The target is a YcgL domain-containing protein from Gammaproteobacteria, or possibly a single domain of it. The site spans a helix with acidic and hydrophobic side chains, a charged loop, and a strand leading into a proline-rich loop. The binder is a nanobody, and both chains are numbered sequentially, not by an antibody scheme.

Target sequence: MKCTVFKSTRRDYTYLYLRDDLELEDIPEELRQLLGDTAEIMTLELSADRPLAQENVESVIANLETEGYHLQLPPKDDPSGWLDLPSAKETK

Starting binder: EVKLVESGGGLVQPGGSLRLSCAASGSISDLYIMGWYRQTPGKQRDLVADISGPTKIYYGDSVKGRFTISRDNTKNTVYLQMNSLKPEDTAVYYCYGLSESGKMYWGQGTQVTVSS

The predicted pose of the binder on its target:
Amino acid sequence: MKCTVFKSTRRDYTYLYLRDDLELEDIPEELRQLLGDTAEIMTLELSADRPLAQENVESVIANLETEGYHLQLPPKDDPSGWLDLPSAKETK
Amino acid sequence: EVKLVESGGGLVQPGGSLRLSCAASGSISDLYIMGWYRQTPGKQRDLVADISGPTKIYYGDSVKGRFTISRDNTKNTVYLQMNSLKPEDTAVYYCYGLSESGKMYWGQGTQVTVSS
């Protein structure tokens, strides 16, 4: 599954995964307001056999299939709040 | 499913204060963010403030420094302390919740009126 990752300029460490067939105008208006201006930072091809470092890839795919987007928020106990995307360096 | 119940709205004079509360019930383990939007007639809802963790808080520019949001994790309740209220703060205030998947839940709204 292909998606585009956007970084919120309004919120630190907050990212939106958007399904490749959708545009930002397709997500709820209030959610767009929550994110403010966004910057596209990358595109990803997700699959269940390529885990993400911080996110459950299967949950991300399910959210993209049902809602068209997935919102990644910094964890409560992670002071850095860095987005931890699927790594090309991850090997088996 | 999440149910949100607001309280604390009312009429106040300019320069006054109000404290809004929003209690969450139901499948609350799905919630990541709780907060407030407000709406004046004929306009879309405007984001006021929200909180996603003990220290992860956002304020809209027009309320920053005057409003304080807080969360009681043991009660799944969010508070909005509104100080130095102005006539332009008059609106229906909606509690909202955001799940990790981006699903939004809304309260019934509570009227805040700041008389000039």
């Amino acid at each position: 599954m292909k998606c585009t990752v956007f970084k919120s300029t309004r919120r630190d460490y907050t990212y939106l995964y958007l399904r490749d067939d959708l545009e930002l105008e397709d997500i709820p208006e209030e959610l767009r307001q929550l994110l403010g201006d966004t910057a596209e930072i990358m595109t990803l091809e997700l699959s269940a056999d390529r885990p993400l470092a911080q996110e459950n890839v299967e949950s991300v795919i399910a959210n993209l299939e049902t809602e068209g987007y997935h919102l990644q928020l910094p964890p409560k106990d992670d002071p850095s709040g860095w987005l931890d995307l699927p790594s090309a360096k991850e090997t088996k | 499913e999440v149910k949100l119940v607001e309280s604390g709205g009312g009429l106040v004079q300019p320069g006054g204060s109000l404290r809004l509360s929003c209690a969450a019930s139901g499948s609350i383990s799905d919630l990541y963010i709780m907060g407030w939007y407000r709406q004046t007639p004929g306009k879309q809802r405007d984001l006021v403030a929200d909180i996603s963790g003990p220290t992860k808080i956002y304020y809209g520019d027009s309320v920053k420094g005057r409003f304080t949001i807080s969360r009681d994790n043991t009660k799944n309740t969010v508070y909005l302390q509104m100080n130095s209220l102005k006539p332009e703060d008059t609106a229906v205030y909606y509690c909202y919740g955001l799940s990790e998947s981006g699903k939004m839940y809304w309260g019934q709204g509570t009227q805040v009126t700041v008389s000039s």

Nothing here is measured: the structures are models, and every verdict on binding comes from a computed interface score.

In the starting model, the binder's Asp50 forms a salt bridge with target Arg11, and its Tyr58 hydrogen-bonds to target Arg10. Binder Tyr37, Tyr96 and Trp106 lie against the helix, while binder Tyr32 and Leu98 meet target Leu73 and Leu71, respectively. Each step makes substitutions in the best binder so far, called the reference.

## Step 1: Positions 53 and 102

Q: What happens with Gly53Arg in CDR2 and Gly102Leu in CDR3?

A: The variant is inferior by the score, so the starting design remains the reference. Binder Gly53 has no stable contact, and Gly102 only grazes target Tyr69. The variant cannot be placed confidently. Larger side chains may crowd the interface or restrict the loops, but no contacts confirm this.

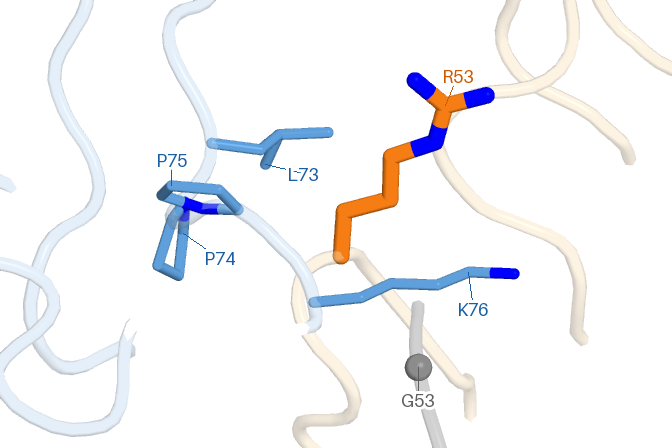
Gly53Arg is overlaid on the earlier pose, with the old residue gray, the new one orange and target Leu73 to Lys76 blue. Throughout, dashed lines are the polar contacts of just the one model drawn; a bond that most other predictions lack is treated as absent in the text.

## Step 2: Positions 54 and 100

Q: How do Pro54Tyr in CDR2 and Glu100Tyr in CDR3 fare?

A: The pair is superior by the score and enters the reference. Binder Glu100 only brushes target Leu71, whereas Tyr100, in a shifted pose, rests against target Pro75 and Lys76. An aromatic ring plausibly suits proline and the hydrocarbon stem of lysine. Binder position 54 touches that loop lightly before and after, though neither substitution is tested alone.

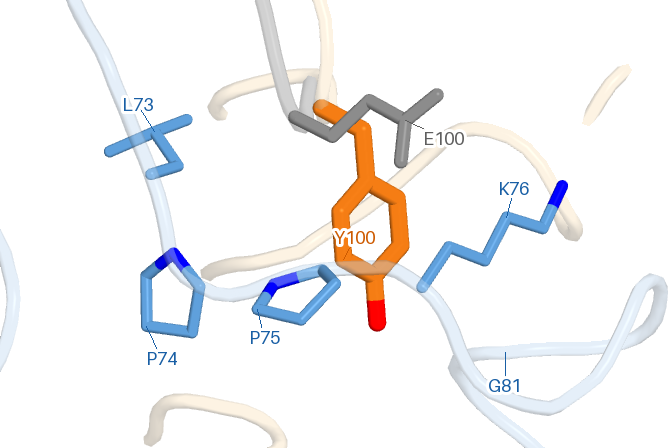
Glu100Tyr appears near target Pro75 and Lys76, with the old binder overlaid on the new pose.

## Step 3: Positions 33 and 50

Q: What follows from Ile33Thr in CDR1 and Asp50Glu in CDR2?

A: By the score, the result is far inferior, and it is dropped. Binder Ile33 sits against target Arg11 and Leu34, while the smaller threonine just reaches Arg11. Binder Glu50 pairs with both target Arg10 and Arg11, but binder Tyr58 loses its hydrogen bond to Arg10. The added salt bridge may not repay the disturbed packing and bonding.

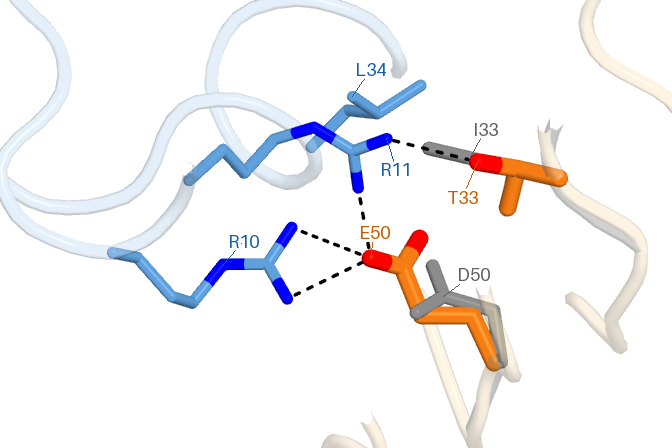
Asp50Glu and Ile33Thr are shown with target Arg10, Arg11 and Leu34, the old binder overlaid on the new pose.

## Step 4: Positions 28, 53 and 55

Q: What comes of Ile28Val in CDR1 with Gly53Thr and Thr55Asp in CDR2?

A: This design is superior by the score and becomes the reference. None of these positions holds a steady target contact before or after, so direct contacts do not explain the gain. The pose shifts, suggesting an indirect effect.

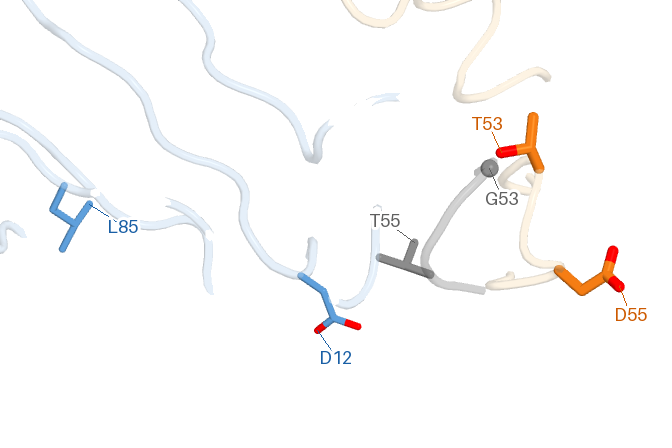
Gly53Thr and Thr55Asp are drawn with target Asp12 and Leu85.

## Step 5: Positions 33, 100 and 102

Q: How does Ile33Tyr perform alongside Tyr100Phe and Gly102Trp?

A: The trio is inferior by the score and is set aside. Binder Tyr33 gains packing on target Arg11 and Leu34, and binder Trp102 covers target Asn63, Glu67, Tyr69 and Leu71. However, the pose shifts and binder Phe100 makes only light contact. The reference's links from binder Ser29 and Asp30 to target Lys76 disappear, as does the salt bridge from binder Lys56 to target Asp12. The new bulk may displace useful polar contacts.

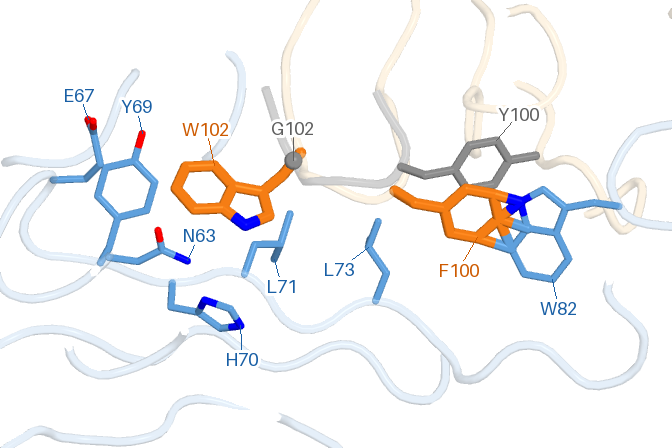
Gly102Trp and Tyr100Phe appear with target residues including Asn63, Glu67, Tyr69 and Leu71.

## Step 6: Positions 54 and 101

Q: What do Tyr54Glu in CDR2 and Ser101Asp in CDR3 do?

A: They leave the score about level, and the reference stands. Binder Tyr54 hydrogen-bonds to the backbone of target Lys76, whereas glutamate only skims target Pro79. Binder position 101 loses a faint contact with target Leu71. Neither lost contact seems essential.

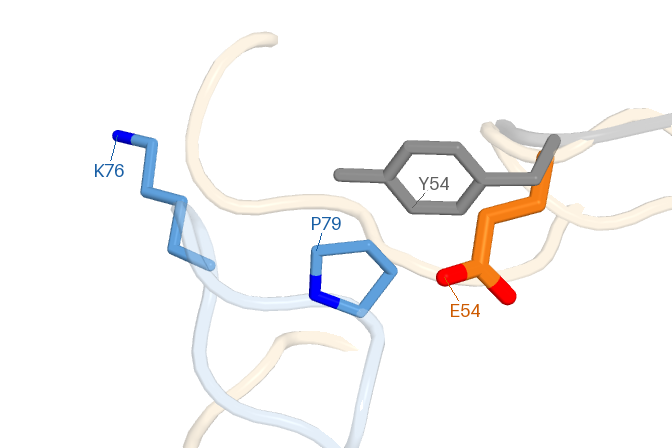
Tyr54Glu is shown beside target Lys76 and Pro79.

## Step 7: Positions 29 and 30

Q: What is the effect of Ser29Asp and Asp30Ser in CDR1?

A: The swap is comparable by the score and is not kept. Binder position 30 loses its salt bridge to target Lys76, and position 29 loses a side-chain hydrogen bond to it. The backbone bond from position 29 survives, which may be enough to hold that lysine.

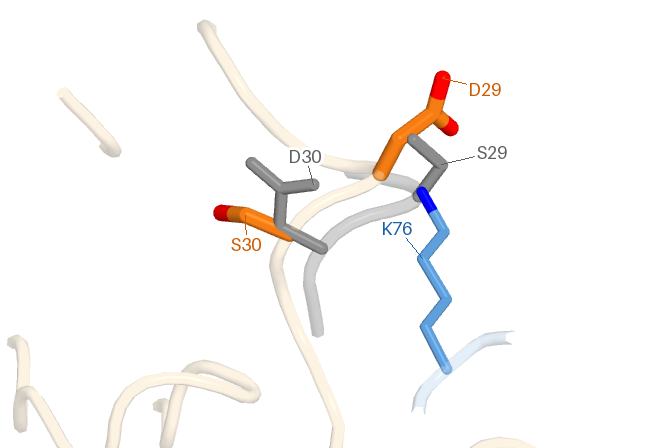
Ser29Asp and Asp30Ser are drawn with target Lys76.

## Step 8: Positions 50 and 58

Q: How does CDR2 respond to Asp50Glu and Tyr58Gln?

A: Far inferior by the score, this variant is discarded. In the reference, these binder positions hold target Arg11 and Arg10, but the variant has no reliable pose. Glutamate lengthens the acid and glutamine removes a ring suited to lying against arginine, so either could upset the fit.

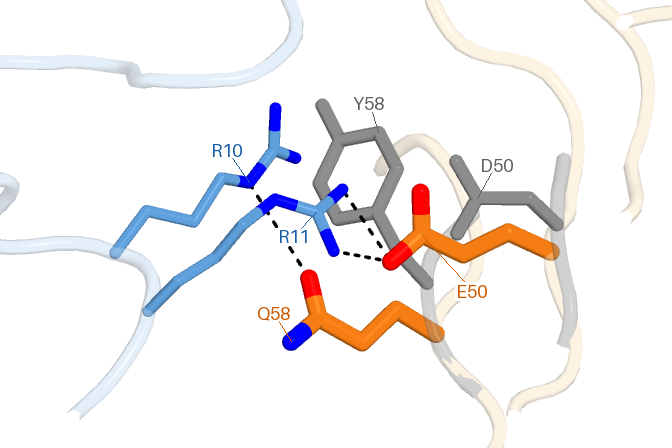
Tyr58Gln and Asp50Glu appear beside target Arg10 and Arg11.

## Step 9: Positions 30, 58 and 100

Q: Where do Asp30Tyr, Tyr58Arg and Tyr100Trp, one in each CDR, lead?

A: The design is far inferior by the score, leaving the reference unchanged. The original side chains engage target Lys76, Arg10 and Pro75, and no dependable pose shows what replaces those contacts. Binder Arg58 might repel target Arg10, but its effect is not isolated.

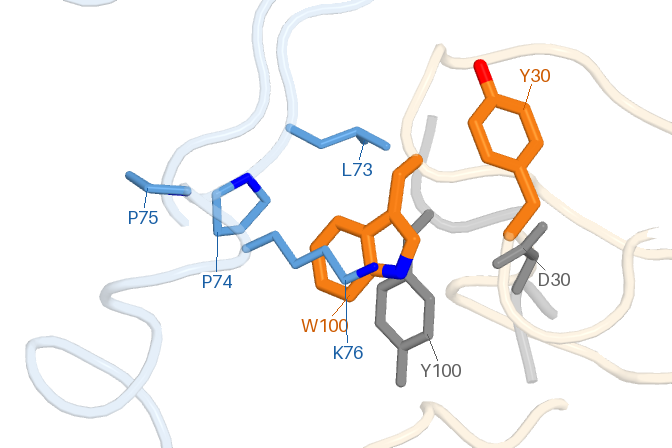
Tyr100Trp and Asp30Tyr are shown with target Leu73 to Lys76.

## Step 10: Positions 29, 54 and 100

Q: What if Tyr100Trp comes with Ser29Phe and Tyr54Ile?

A: The score is about the same, and the reference stays. Binder Phe29 keeps the backbone bond to target Lys76, and binder Ile54 trades a hydrogen bond for packing on target Pro79. Binder Trp100 lies against the lysine, though binder Asp30 loses its salt bridge. Tryptophan's acceptance here points toward the other substitutions as the trouble in step 9.

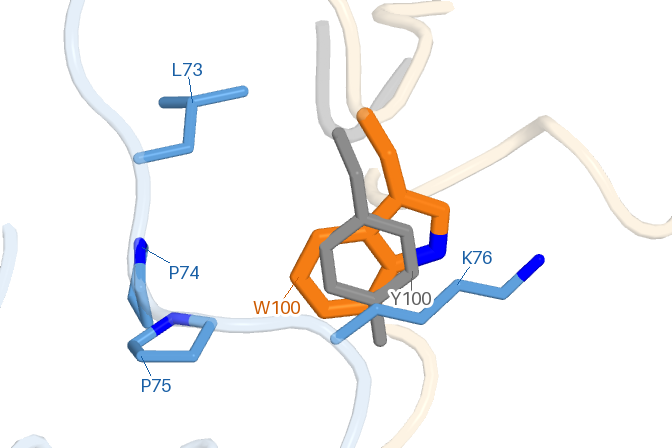
Tyr100Trp is drawn beside target Leu73 to Lys76.

## Step 11: Positions 33 and 54

Q: How do the charged substitutions Ile33Glu and Tyr54Arg fare?

A: They prove inferior by the score and are dropped. Binder Glu33 turns a light touch on target Arg11 into a salt bridge. Meanwhile binder Arg54 only skims the proline-rich loop, and binder positions 54 and 30 both lose their bonds to target Lys76. Similar losses are tolerated in step 10, so the cost may lie in placing new charges at the interface.

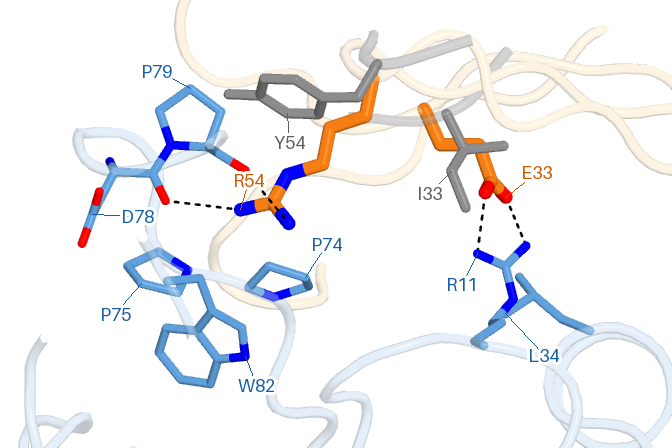
Tyr54Arg and Ile33Glu appear with target residues including Arg11, Pro74, Pro75 and Asp78.

## Step 12: Positions 54 and 56

Q: What results from Tyr54Val and Lys56Arg in CDR2?

A: The variant roughly ties by the score and is not adopted. Binder Val54 rests on target Pro79 in place of tyrosine's hydrogen bond. Binder Arg56 preserves the salt bridge to target Asp12, suggesting that either positive side chain serves.

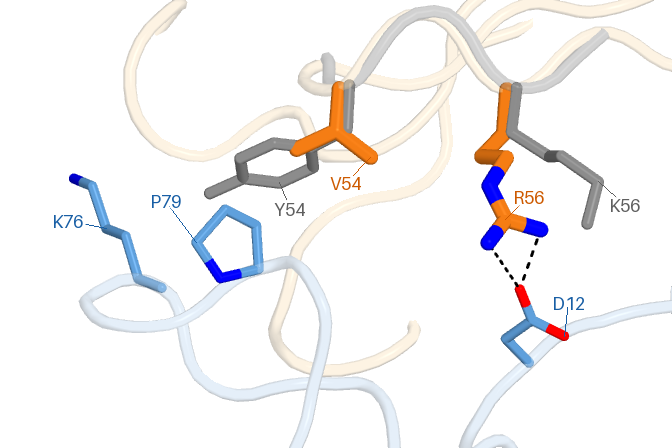
Tyr54Val and Lys56Arg are shown with target Asp12, Lys76 and Pro79.

## Step 13: Positions 54 and 100

Q: What happens with Tyr54Gln and Tyr100Glu?

A: By the score this pair is inferior, so both tyrosines stay. Binder Gln54 bonds to the backbone of target Pro75 instead of Lys76. Binder Glu100 gains a salt bridge to target Lys76 while binder Asp30 loses its own, and the ring's packing on target Pro75 is gone. Together with step 2, this suggests that a ring suits position 100 better than an acid.

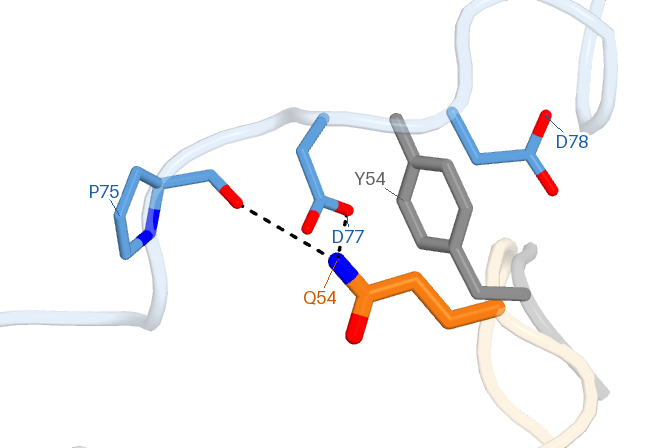
Tyr54Gln appears with target Pro75, Asp77 and Asp78, the old binder overlaid on the new pose.

## Step 14: Positions 31, 55 and 101

Q: What do Leu31Ile, Asp55Gly and Ser101Asp, spread across the CDRs, do?

A: The score is essentially unchanged, and none is carried forward. Binder positions 31 and 55 have no lasting target contact in either form, and position 101 gives up only a slight touch on target Leu71.

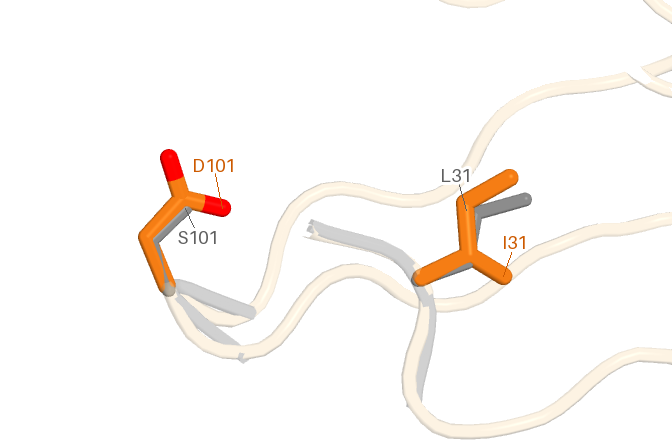
Ser101Asp and Leu31Ile are shown with no target residue near enough to draw.

## Step 15: Positions 50 and 96

Q: How does Asp50Glu fare with Tyr96Arg in CDR3?

A: The combination is far inferior by the score and is rejected. In the reference, binder Asp50 pairs with target Arg11 and binder Tyr96 covers target Leu34, but the variant's placement is uncertain. Arginine is probably a poor partner for leucine, although Asp50Glu also features in the large losses of steps 3 and 8.

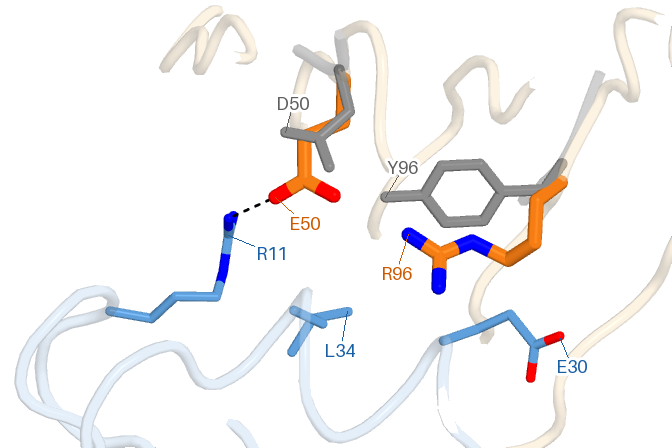
Tyr96Arg and Asp50Glu are drawn with target Arg11, Glu30 and Leu34.

## Step 16: Positions 52 and 99

Q: What follows from Ser52Asn in CDR2 and Ser99Ile in CDR3?

A: Superior by the score, this design becomes the reference. Binder position 52 still has no steady contact, and position 99 grazes target Leu73 as before. The contacts leave the gain unexplained, though a change in loop stability is possible.

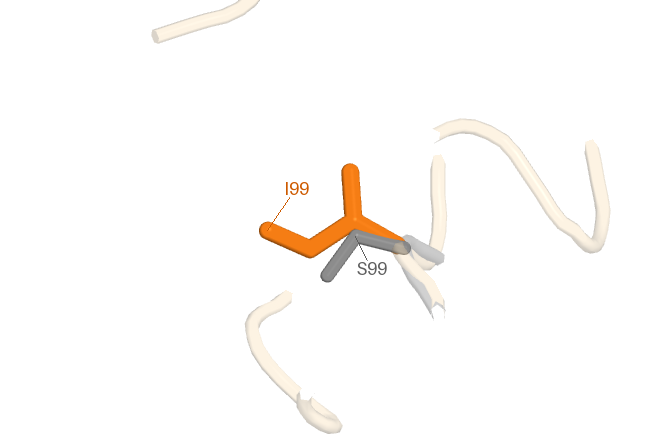
Ser99Ile is shown with no target residue close enough to include.

## Step 17: Positions 50 and 96

Q: What is the effect of Asp50Asn and Tyr96Phe?

A: The result is inferior by the score and is not kept. Binder Phe96 still lies against target Leu34, but neutral binder Asn50 offers target Arg11 a hydrogen bond in place of a salt bridge. The lost charge is the likelier cause, though it is not tested alone.

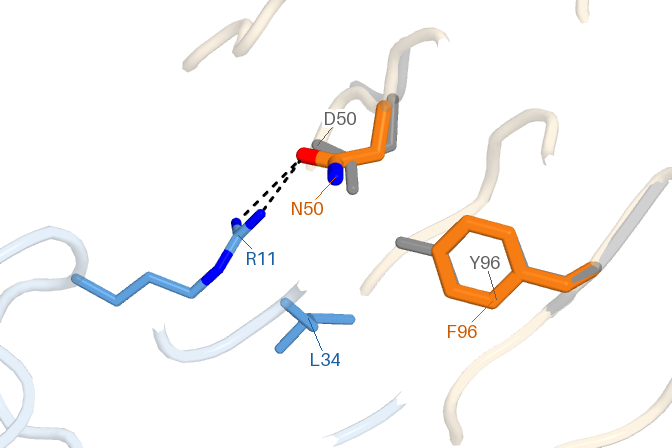
Tyr96Phe and Asp50Asn appear with target Arg11 and Leu34.

## Step 18: Positions 29 and 102

Q: How do Ser29Asp and Gly102Glu perform?

A: They are inferior by the score, and the reference holds. Binder position 29 loses its backbone bond to target Lys76. Binder Glu102 presses on target Leu71 and Leu73, which glycine only brushes, but sits near the like charge of target Glu55. Binder Leu98 also loses its packing on target Leu34 and Leu71. Repulsion and crowding may both contribute.

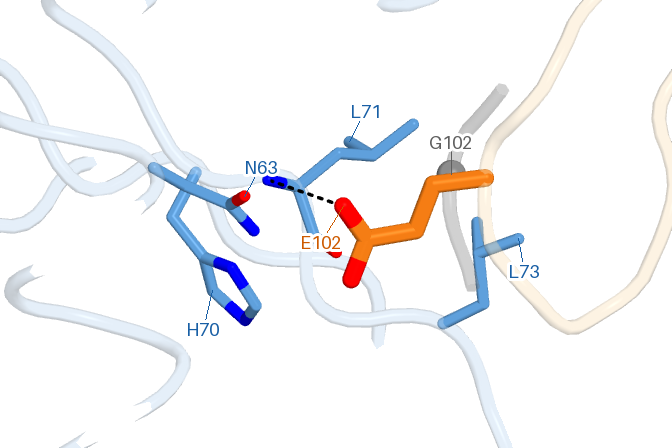
Gly102Glu is drawn with target Asn63, His70, Leu71 and Leu73.

## Step 19: Positions 99, 100 and 101

Q: What comes of Ile99Ser, Tyr100Trp and Ser101Asp in CDR3?

A: The score stays about even, so the reference is retained. In a shifted pose, binder Ser99 still grazes target Leu73, binder Asp101 has no steady contact, and binder Trp100 meets target Lys76 without tyrosine's packing on Pro75. Binder Asp30 loses its salt bridge while binder Met104 settles against target Glu30, so losses and gains may cancel.

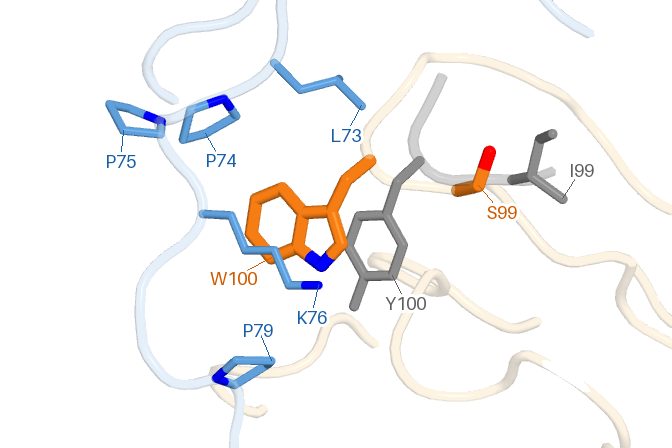
Tyr100Trp and Ile99Ser appear with target Leu73 to Lys76 and Pro79.

## The resulting design

The best design overall comes from step 16 and carries Ile28Val, Ser52Asn, Gly53Thr, Pro54Tyr, Thr55Asp, Ser99Ile and Glu100Tyr. It is far superior to the start by the score, and its interface is predicted with moderate confidence.

Final binder: EVKLVESGGGLVQPGGSLRLSCAASGSVSDLYIMGWYRQTPGKQRDLVADINTYDKIYYGDSVKGRFTISRDNTKNTVYLQMNSLKPEDTAVYYCYGLIYSGKMYWGQGTQVTVSS

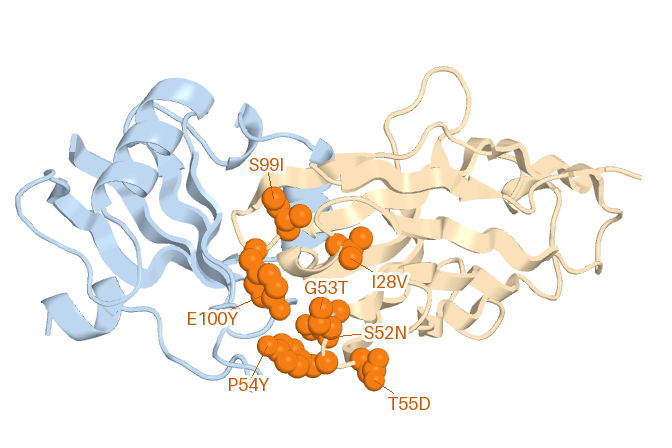
The final complex shows the target in pale blue and the binder in pale orange, with side chains that differ from the start as orange spheres.

## What this target wants

At the charged loop, the predictions favor a short acid, binder Asp50, against target Arg11, and an aromatic ring, binder Tyr58, against target Arg10. At the proline-rich loop, they favor tyrosine or tryptophan at binder position 100 against target Lys76. The modelled interface also rests on binder Tyr37, Tyr96 and Trp106 along the helix, backbone bonds from binder Arg45 and Leu47 to target Gln33, and binder Tyr32 and Leu98 over the target's leucines.

Binder position 54 accepts varied side chains, position 56 takes lysine or arginine, and the salt bridge from position 30 appears dispensable. The predictions disfavor variants that replace binder Asp50, Tyr58 or Ile33, enlarge Gly102, or put an acid at position 100. Because the substitutions come in groups, these preferences remain inferences. Overall, the predictions favor preserving the existing fit over adding a salt bridge or bulky side chain that disturbs it.